# Designing a minibinder against CutA

The target is CutA, a bacterial divalent-cation tolerance protein.

Target sequence: MSSRKIVLAYCTFPDRETAARICEILVREGTIACANVTTPHLAIYAWQGQVHKEEESAAWLKTTTTKKAALKERIRAIHPYQNPCLIFLDICDGLPDFLKWVYVQSL

The binder is a helical miniprotein of 74 residues.

Starting binder sequence: GEETKKFAKAMKQFFDEELKGDDKEIKDWVLDDNEETSEEIVRVFAKNNGFEEVPFEEALKIFKKLRKEYKALQ

A model of the two together, with the target as the first chain:
């Protein structure tokens, strides 16, 4: 299978308003083609020997492999967390017109 | 002008990078001579990469010329 240029990113935020604000900036700048901001969820993680539970919101971001570095840099710059969750998944397939749209919007 | 020359250089680098591999879908998208696709690529690339001051018709003409040249190399 040839290399695909489209990637999905998963990023978490302290609340839905923050997620929406940051995602809008990223779309406006062309760093991502679009985002889906989720309803709040329970985040469970270990910190300083304790298990913590906090409400967060997530976003699914669609962009290209060439924008991964820019996205990481922008999240590091404007995300409120010191060490935010931002991870990438390869997309193996999708509706052709949608994948093309993501590609074009992220040029 | 100078901004038009910078755009042409940036667009050439774009074609070089996108056609470097053998990804059939990317080649199909970049070399697609559909007019609507051509216009959207130019519009978005110019906006996202700081070339908004280059007149759109001039940018589109440069894009189409480069695409024709790169298509011939395939």
């Amino acid at each position: 299978m040839s290399s695909r240029k489209i990637v999905l990113a998963y990023c978490t935020f302290p609340d839905r308003e923050t997620a929406a604000r940051i995602c809008e900036i990223l779309v406006r700048e062309g760093t991502i083609a679009c985002a889906n901001v989720t309803t709040p969820h329970l985040a469970i993680y270990a910190w300083q020997g304790q298990v913590h539970k906090e409400e967060e919101s997530a976003a699914w971001l669609k962009t290209t492999t060439t924008k991964k570095a820019a996205l990481k840099e922008r999240i590091r710059a404007i995300h409120p967390y010191q060490n935010p969750c931002l991870i990438f998944l390869d997309i193996c397939d999708g509706l052709p017109d949608f994948l093309k749209w993501v590609y074009v919007q992220s040029l | 002008g100078e901004e038009t020359k910078k755009f042409a250089k940036a667009m050439k680098q774009f074609f070089d990078e996108e056609l470097k591999g053998d990804d059939k879908e990317i080649k199909d998208w970049v070399l697609d001579d559909n007019e609507e696709t051509s216009e959207e690529i130019v519009r978005v690339f110019a906006k996202n990469n700081g070339f908004e001051e280059v007149p759109f018709e001039e940018a589109l003409k440069i894009f189409k010329k480069l695409r024709k040249e790169y298509k011939a190399l395939q």

The site centres on the target's C-terminal helix, from Pro96 to Ser106, and the terminal Leu107. Beside these lie the N-terminal stretch, Met1 to Lys5, and a patch around Arg28. All structures and binding changes here are predicted by a computational model, not measured.

## Round 1: Asp16Glu, Leu19Ser and Asp23Asn

Problem: What follows from Asp16Glu and Leu19Ser in the binder's first helix, with Asp23Asn in the next loop?

Solution: The set is expected to hurt, so the starting design stays. Binder Asp23 rests against target Ser2, a contact Asn23 lacks. Positions 16 and 19 have no steady target contact before or after. No single mutation can be blamed.

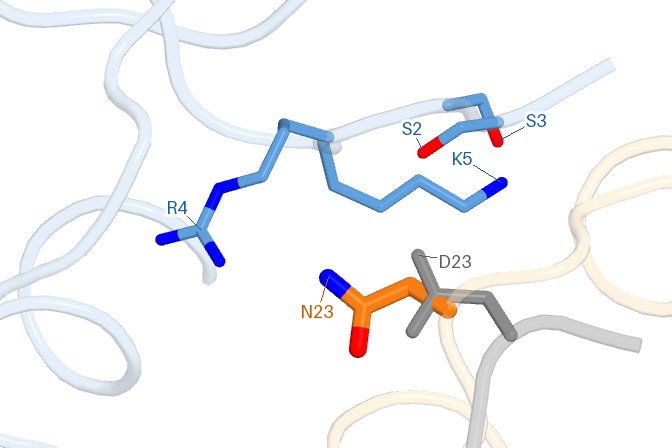
Asp23Asn near target Ser2, Ser3, Arg4 and Lys5, with the old side chain gray, the new one orange and target residues blue. The close-ups each come from a single predicted structure, whose polar contacts are dashed; the text follows the consensus of the predictions, so the two can differ.

## Round 2: Glu40Trp

Problem: How does Glu40Trp, in the binder's third helix, affect binding?

Solution: It is expected to enhance affinity and is carried forward. Glu40 lies against target Val104 and hydrogen-bonds to Gln105. Tryptophan keeps both interactions and also reaches Lys100 and Trp101. Its broad ring probably covers nonpolar surface that glutamate leaves exposed.

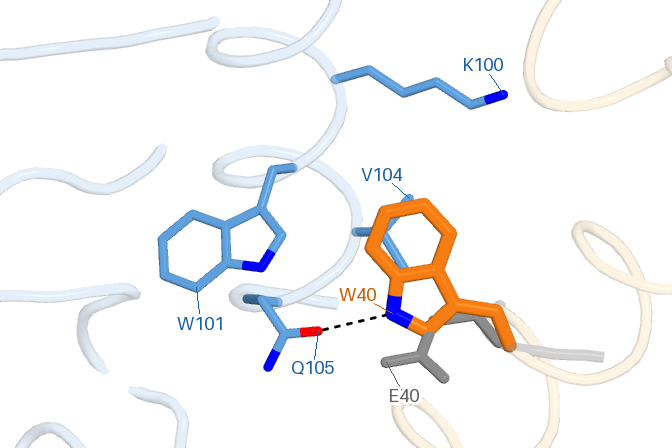
Glu40Trp with target Lys100, Trp101, Val104 and Gln105.

## Round 3: Lys24Val

Problem: What does Lys24Val do in the binder's second helix?

Solution: It is expected to hurt badly and is dropped. Lys24 has no steady target contact, yet the variant cannot be placed on the target with confidence. The contacts offer no explanation, though valine's poor helix-forming tendency may contribute.

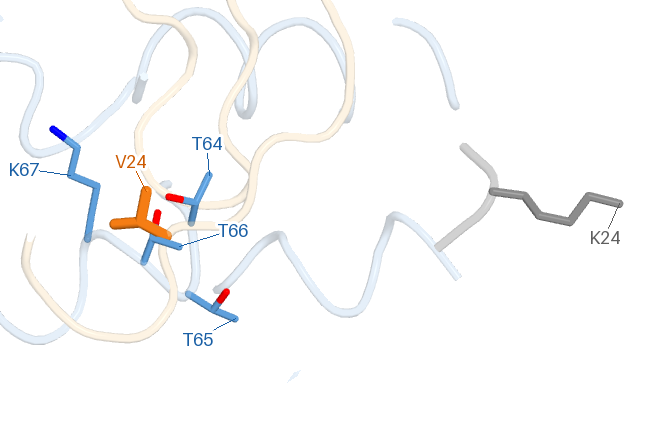
Lys24Val laid onto the earlier design's pose, with target Thr64, Thr65, Thr66 and Lys67.

## Round 4: Glu18Asp

Problem: Does shortening a first-helix acid with Glu18Asp matter?

Solution: Predicted affinity is about the same, and Glu18 stays. Glutamate both hydrogen-bonds to target Tyr103 and leans against it, while aspartate keeps only the bond. The extra packing seems to matter little.

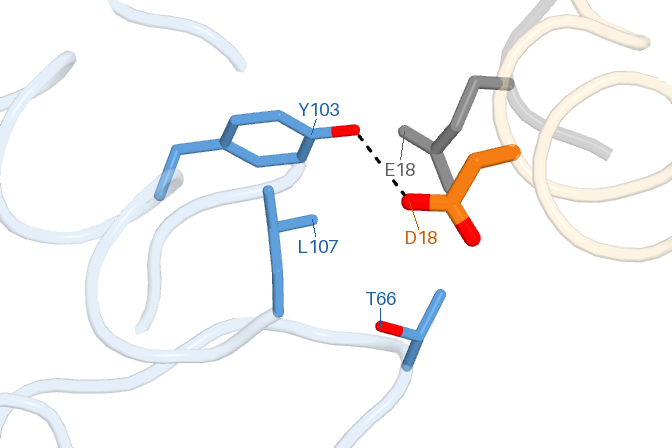
Glu18Asp with target Thr66, Tyr103 and Leu107.

## Round 5: Ile41Phe

Problem: How does the third helix respond to Ile41Phe?

Solution: The model finds binding about as likely as before, so Ile41 remains. Isoleucine touches target Val104 and Leu107, whereas phenylalanine touches Tyr103 and Leu107. Binder Thr37 and Trp40 also lose their contacts with target Lys100. The new ring contact may offset these losses.

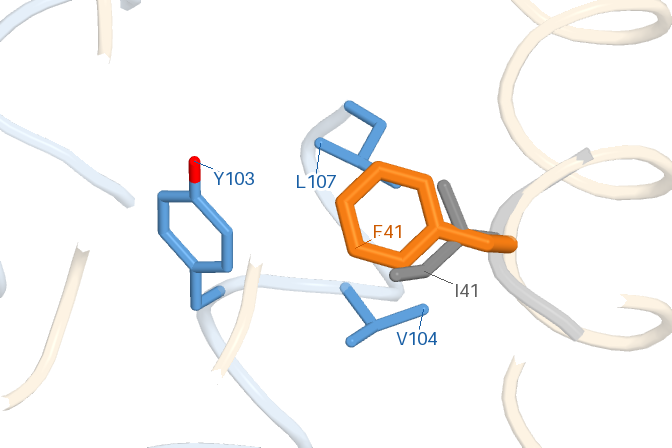
Ile41Phe with target Tyr103, Val104 and Leu107.

## Round 6: Ile26Asp

Problem: What happens when Ile26Asp puts a charge in the second helix?

Solution: The mutation is expected to reduce affinity and is set aside. Ile26 nestles against target Lys5 and Tyr103. Aspartate gains a salt bridge to Lys5 and a hydrogen bond to the Ser2 backbone, but leaves Tyr103. Among other shifts, binder Val30 also leaves Tyr103, and Trp29 trades target Leu99 for Val104. The polar gains apparently cannot replace nonpolar cover over the tyrosine.

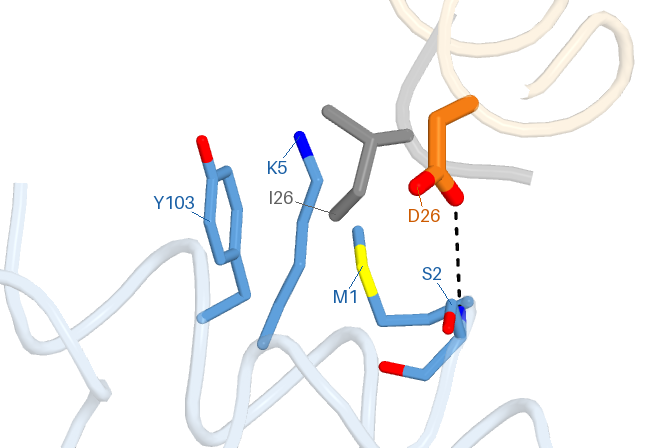
Ile26Asp with target Met1, Ser2, Lys5 and Tyr103.

## Round 7: Asp23Asn

Problem: What does the loop mutation Asp23Asn do alone?

Solution: It is expected to make little difference and is not kept. In the best design so far, Asp23 only grazes target Met1, Ser2 and Lys5; asparagine similarly brushes Ser2, Arg4 and Lys5. Round 1's loss may therefore involve its other mutations, although that binder lacked Trp40.

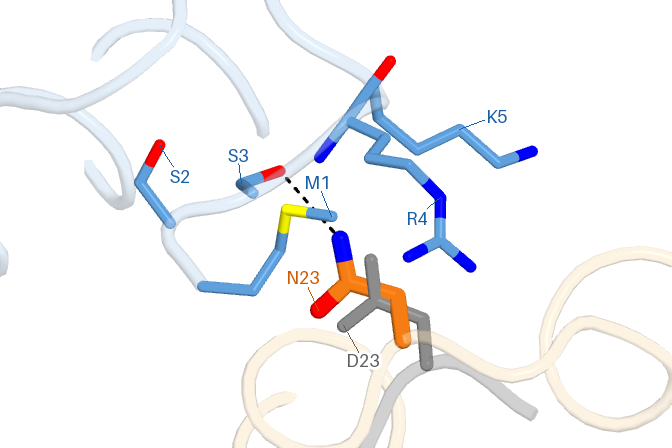
Asp23Asn with target Met1 through Lys5.

## Round 8: Thr37Val

Problem: Does Thr37Val, a swap of similar size in the third helix, change the prediction?

Solution: This variant is less likely to bind, by the model, so Thr37 stays. Threonine hydrogen-bonds to target Lys100, while valine has no hydroxyl and makes no steady contact. Binder Glu18 also loses Tyr103, and Trp29 shifts from Leu99 to Val104. The hydroxyl may help hold the binder in position.

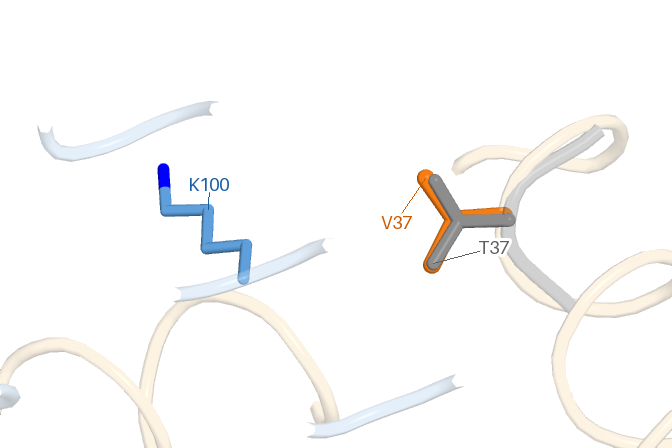
Thr37Val with target Lys100.

## Round 9: Asp23Trp, Glu25Gln and Asn48Arg

Problem: How do Asp23Trp in the loop, Glu25Gln in the second helix and Asn48Arg in the third fare together?

Solution: They are expected to reduce affinity sharply and are discarded. Trp23 reaches target Lys5, Ile6 and Leu99, while Gln25 gives up glutamate's bond to the Ser2 backbone. Arg48 keeps asparagine's bonds to the Gln105 and Leu107 backbone and adds contact with Gly30. However, binder Val44, Phe45 and Lys47 lose contact with target Gln105, Leu107 and Arg28, respectively. The third helix seems disturbed, but this round cannot isolate the cause.

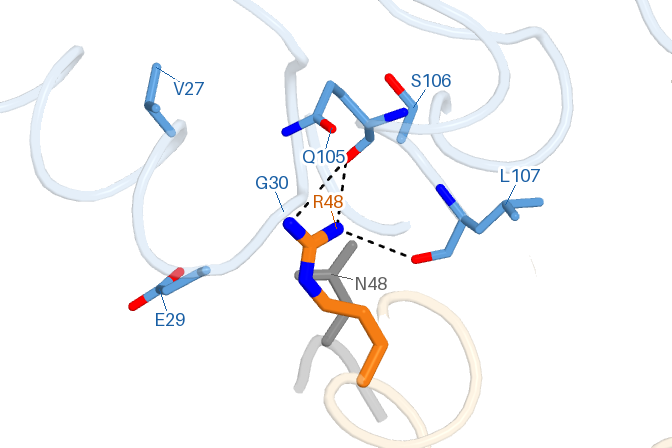
Asn48Arg with target Glu29, Gly30, Gln105, Ser106 and Leu107.

## Round 10: Glu25Ala, Asp28Glu and Val44Ile

Problem: What comes of Glu25Ala and Asp28Glu in the second helix, with Val44Ile in the third?

Solution: The combination is expected to help, and all three are carried forward. Ala25 trades the Ser2 backbone bond for packing against target Met1, which Glu28 just reaches and Asp28 does not. Ile44 sits on Val104 and Gln105, as valine does. Fuller packing or better helix formation could explain the gain, but the credit belongs to the set.

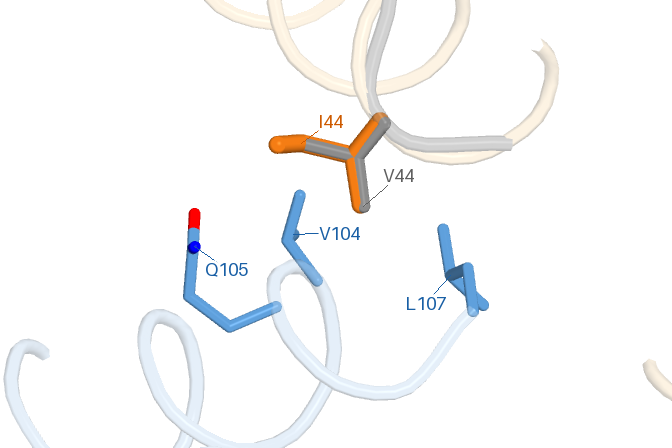
Val44Ile with target Val104, Gln105 and Leu107.

## Round 11: Ile41Tyr

Problem: How does Ile41Tyr fare in the third helix?

Solution: Binding becomes far less likely, by the model, and Ile41 stays. Tyrosine retains target Val104 and Leu107 and reaches Lys100, while binder Thr37 and Trp40 lose their hold on that lysine. Phenylalanine causes those same losses at little predicted cost, so they are an incomplete explanation. The added hydroxyl may suit this nonpolar spot poorly.

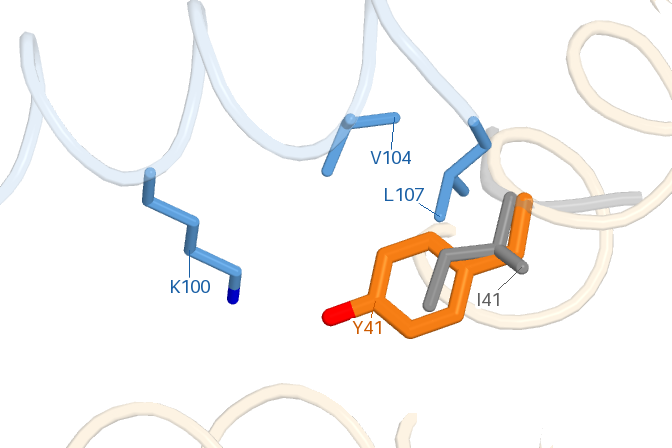
Ile41Tyr with target Lys100, Val104 and Leu107.

## Round 12: Glu28Trp

Problem: What is the effect of Glu28Trp in the binder's second helix?

Solution: It is expected to hurt and is dropped. Glu28 lightly touches target Met1, whereas tryptophan finds no steady partner. So small a contact change explains little, though the large ring may simply be left exposed.

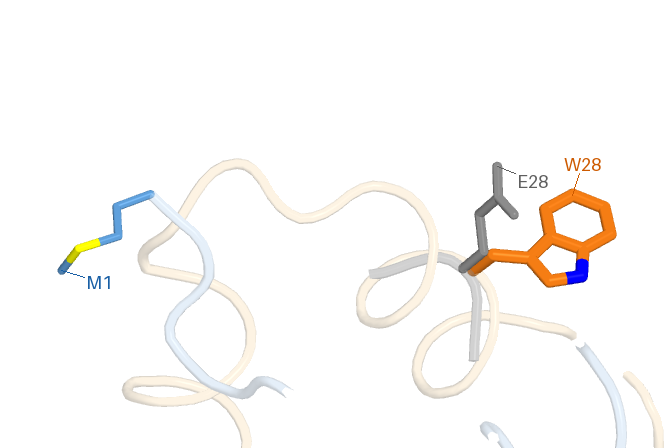
Glu28Trp with target Met1.

## Round 13: Asn48Arg

Problem: What does Asn48Arg do alone in the third helix?

Solution: A large drop in affinity is expected, so Asn48 remains. Arginine again keeps the backbone bonds to target Gln105 and Leu107 and reaches Gly30. Yet binder Ile44 loses Gln105, Phe45 loses Leu107, and Trp40 moves from Lys100 toward Gln105. The long side chain probably displaces the helix, which could also account for much of round 9.

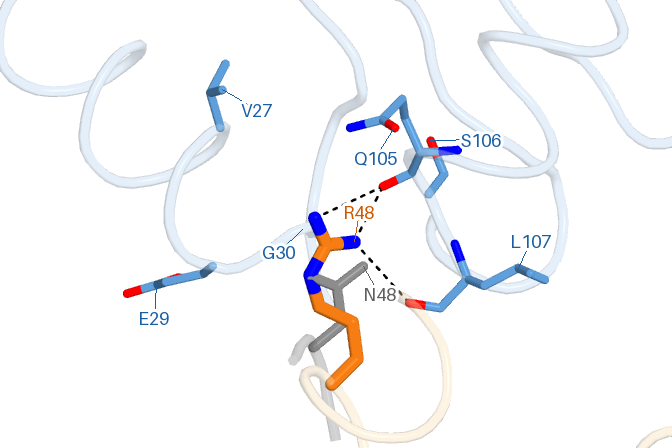
Asn48Arg with target Glu29, Gly30, Gln105, Ser106 and Leu107.

## Round 14: Ile26Val

Problem: What follows when Ile26Val trims a second-helix side chain?

Solution: Affinity is expected to rise, and Val26 joins the best design so far. Both residues contact target Lys5 and Tyr103, so the partners do not explain the gain. Valine may fit more comfortably while preserving the nonpolar cover that aspartate loses.

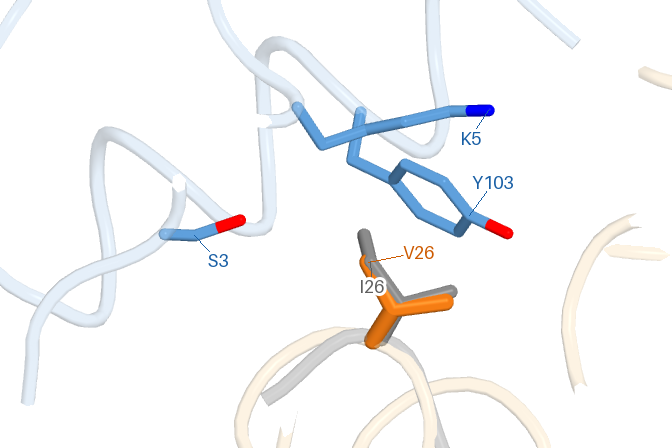
Ile26Val with target Ser3, Lys5 and Tyr103.

## Round 15: Asp23Phe, Glu28Lys and Thr37Asp

Problem: How does the binder fare with Asp23Phe in the loop, Glu28Lys in the second helix and Thr37Asp in the third?

Solution: The set is expected to hurt greatly and is not kept. By now Asp23 hydrogen-bonds to target Ser3 and the Arg4 backbone; phenylalanine instead rests on Met1 and Lys5. Lys28 loses glutamate's contact with Met1, while Asp37 turns the hydrogen bond with Lys100 into a salt bridge. A looser hold on the target's N-terminus may outweigh that bridge, though the effects cannot be separated.

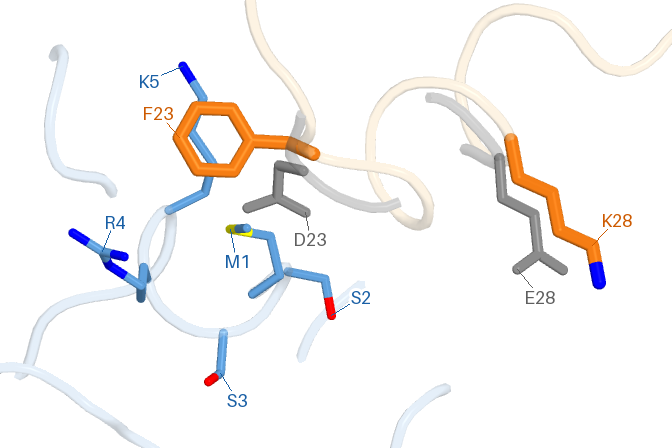
Asp23Phe and Glu28Lys with target Met1 through Lys5.

## Round 16: Val26Gln, Trp29Glu and Asn48His

Problem: What results from Val26Gln and Trp29Glu in the second helix, with Asn48His in the third?

Solution: By the model, this variant is much less likely to bind, and it is dropped. Gln26 keeps target Lys5 but loses Tyr103. Binder Trp29 spans Leu99, Lys100 and Tyr103, whereas glutamate abandons them for Met1. His48 keeps the backbone bonds and adds target Glu29 and Gly30, while binder Asp23 loses its hydrogen bonds. Lost nonpolar packing is a plausible cause, but no mutation is isolated.

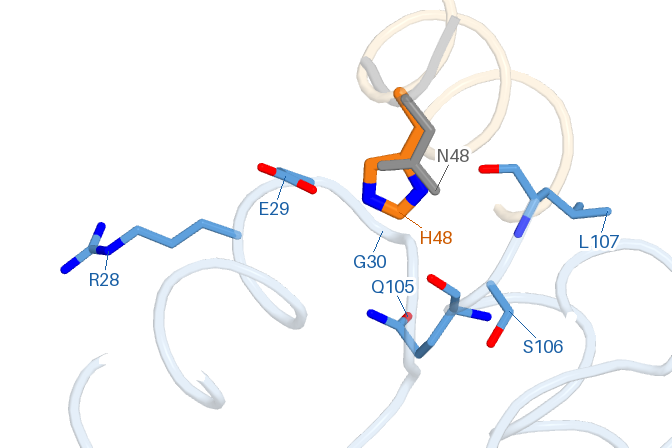
Asn48His with target Arg28, Glu29, Gly30, Gln105, Ser106 and Leu107.

## The final design

The overall best is the round 14 design, carrying Glu25Ala, Ile26Val, Asp28Glu, Glu40Trp and Val44Ile. Its interface is confidently modelled, and it is expected to bind far better than the starting design.

Final binder sequence: GEETKKFAKAMKQFFDEELKGDDKAVKEWVLDDNEETSEWIVRIFAKNNGFEEVPFEEALKIFKKLRKEYKALQ

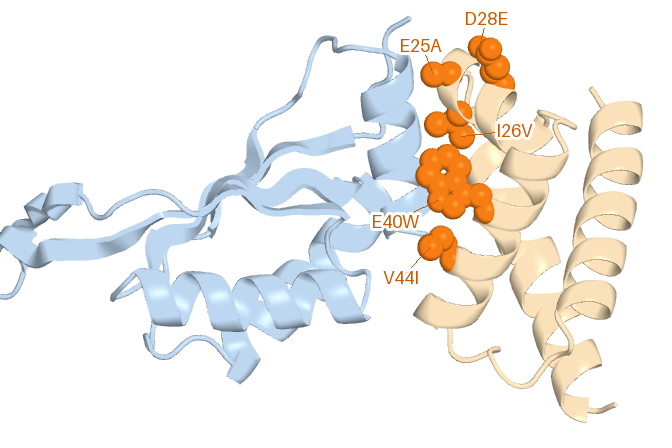
The final complex, with the target pale blue, the binder pale orange and side chains that differ from the start as orange spheres.

## What this target wants from a binder

The predictions favor nonpolar cover along the target's C-terminal helix. Binder position 40 suits a large aromatic across Lys100, Trp101 and Val104, and position 26 a compact hydrophobic residue against Lys5 and Tyr103. Binder Trp29 and Val30 also cover Tyr103, while Phe14, Ile41, Ile44 and Phe45 cover Val104 and Leu107 between them. Of these, only position 41 is tested alone, and it accepts isoleucine or phenylalanine.

Around this core, the model favors modest polar side chains: Thr37 bonding to target Lys100, Asn48 to the C-terminal backbone, and either acid at position 18 to Tyr103. The final design also links binder Asp23 to target Ser3 and Arg4, Asp32 to Lys100, and Lys47 to the Arg28 backbone.

The predictions argue most strongly against valine at binder position 24, tyrosine at 41 and arginine at 48, and also against aspartate at 26, tryptophan at 28 and valine at 37. A new contact appears to be worth little when it displaces the packing around it.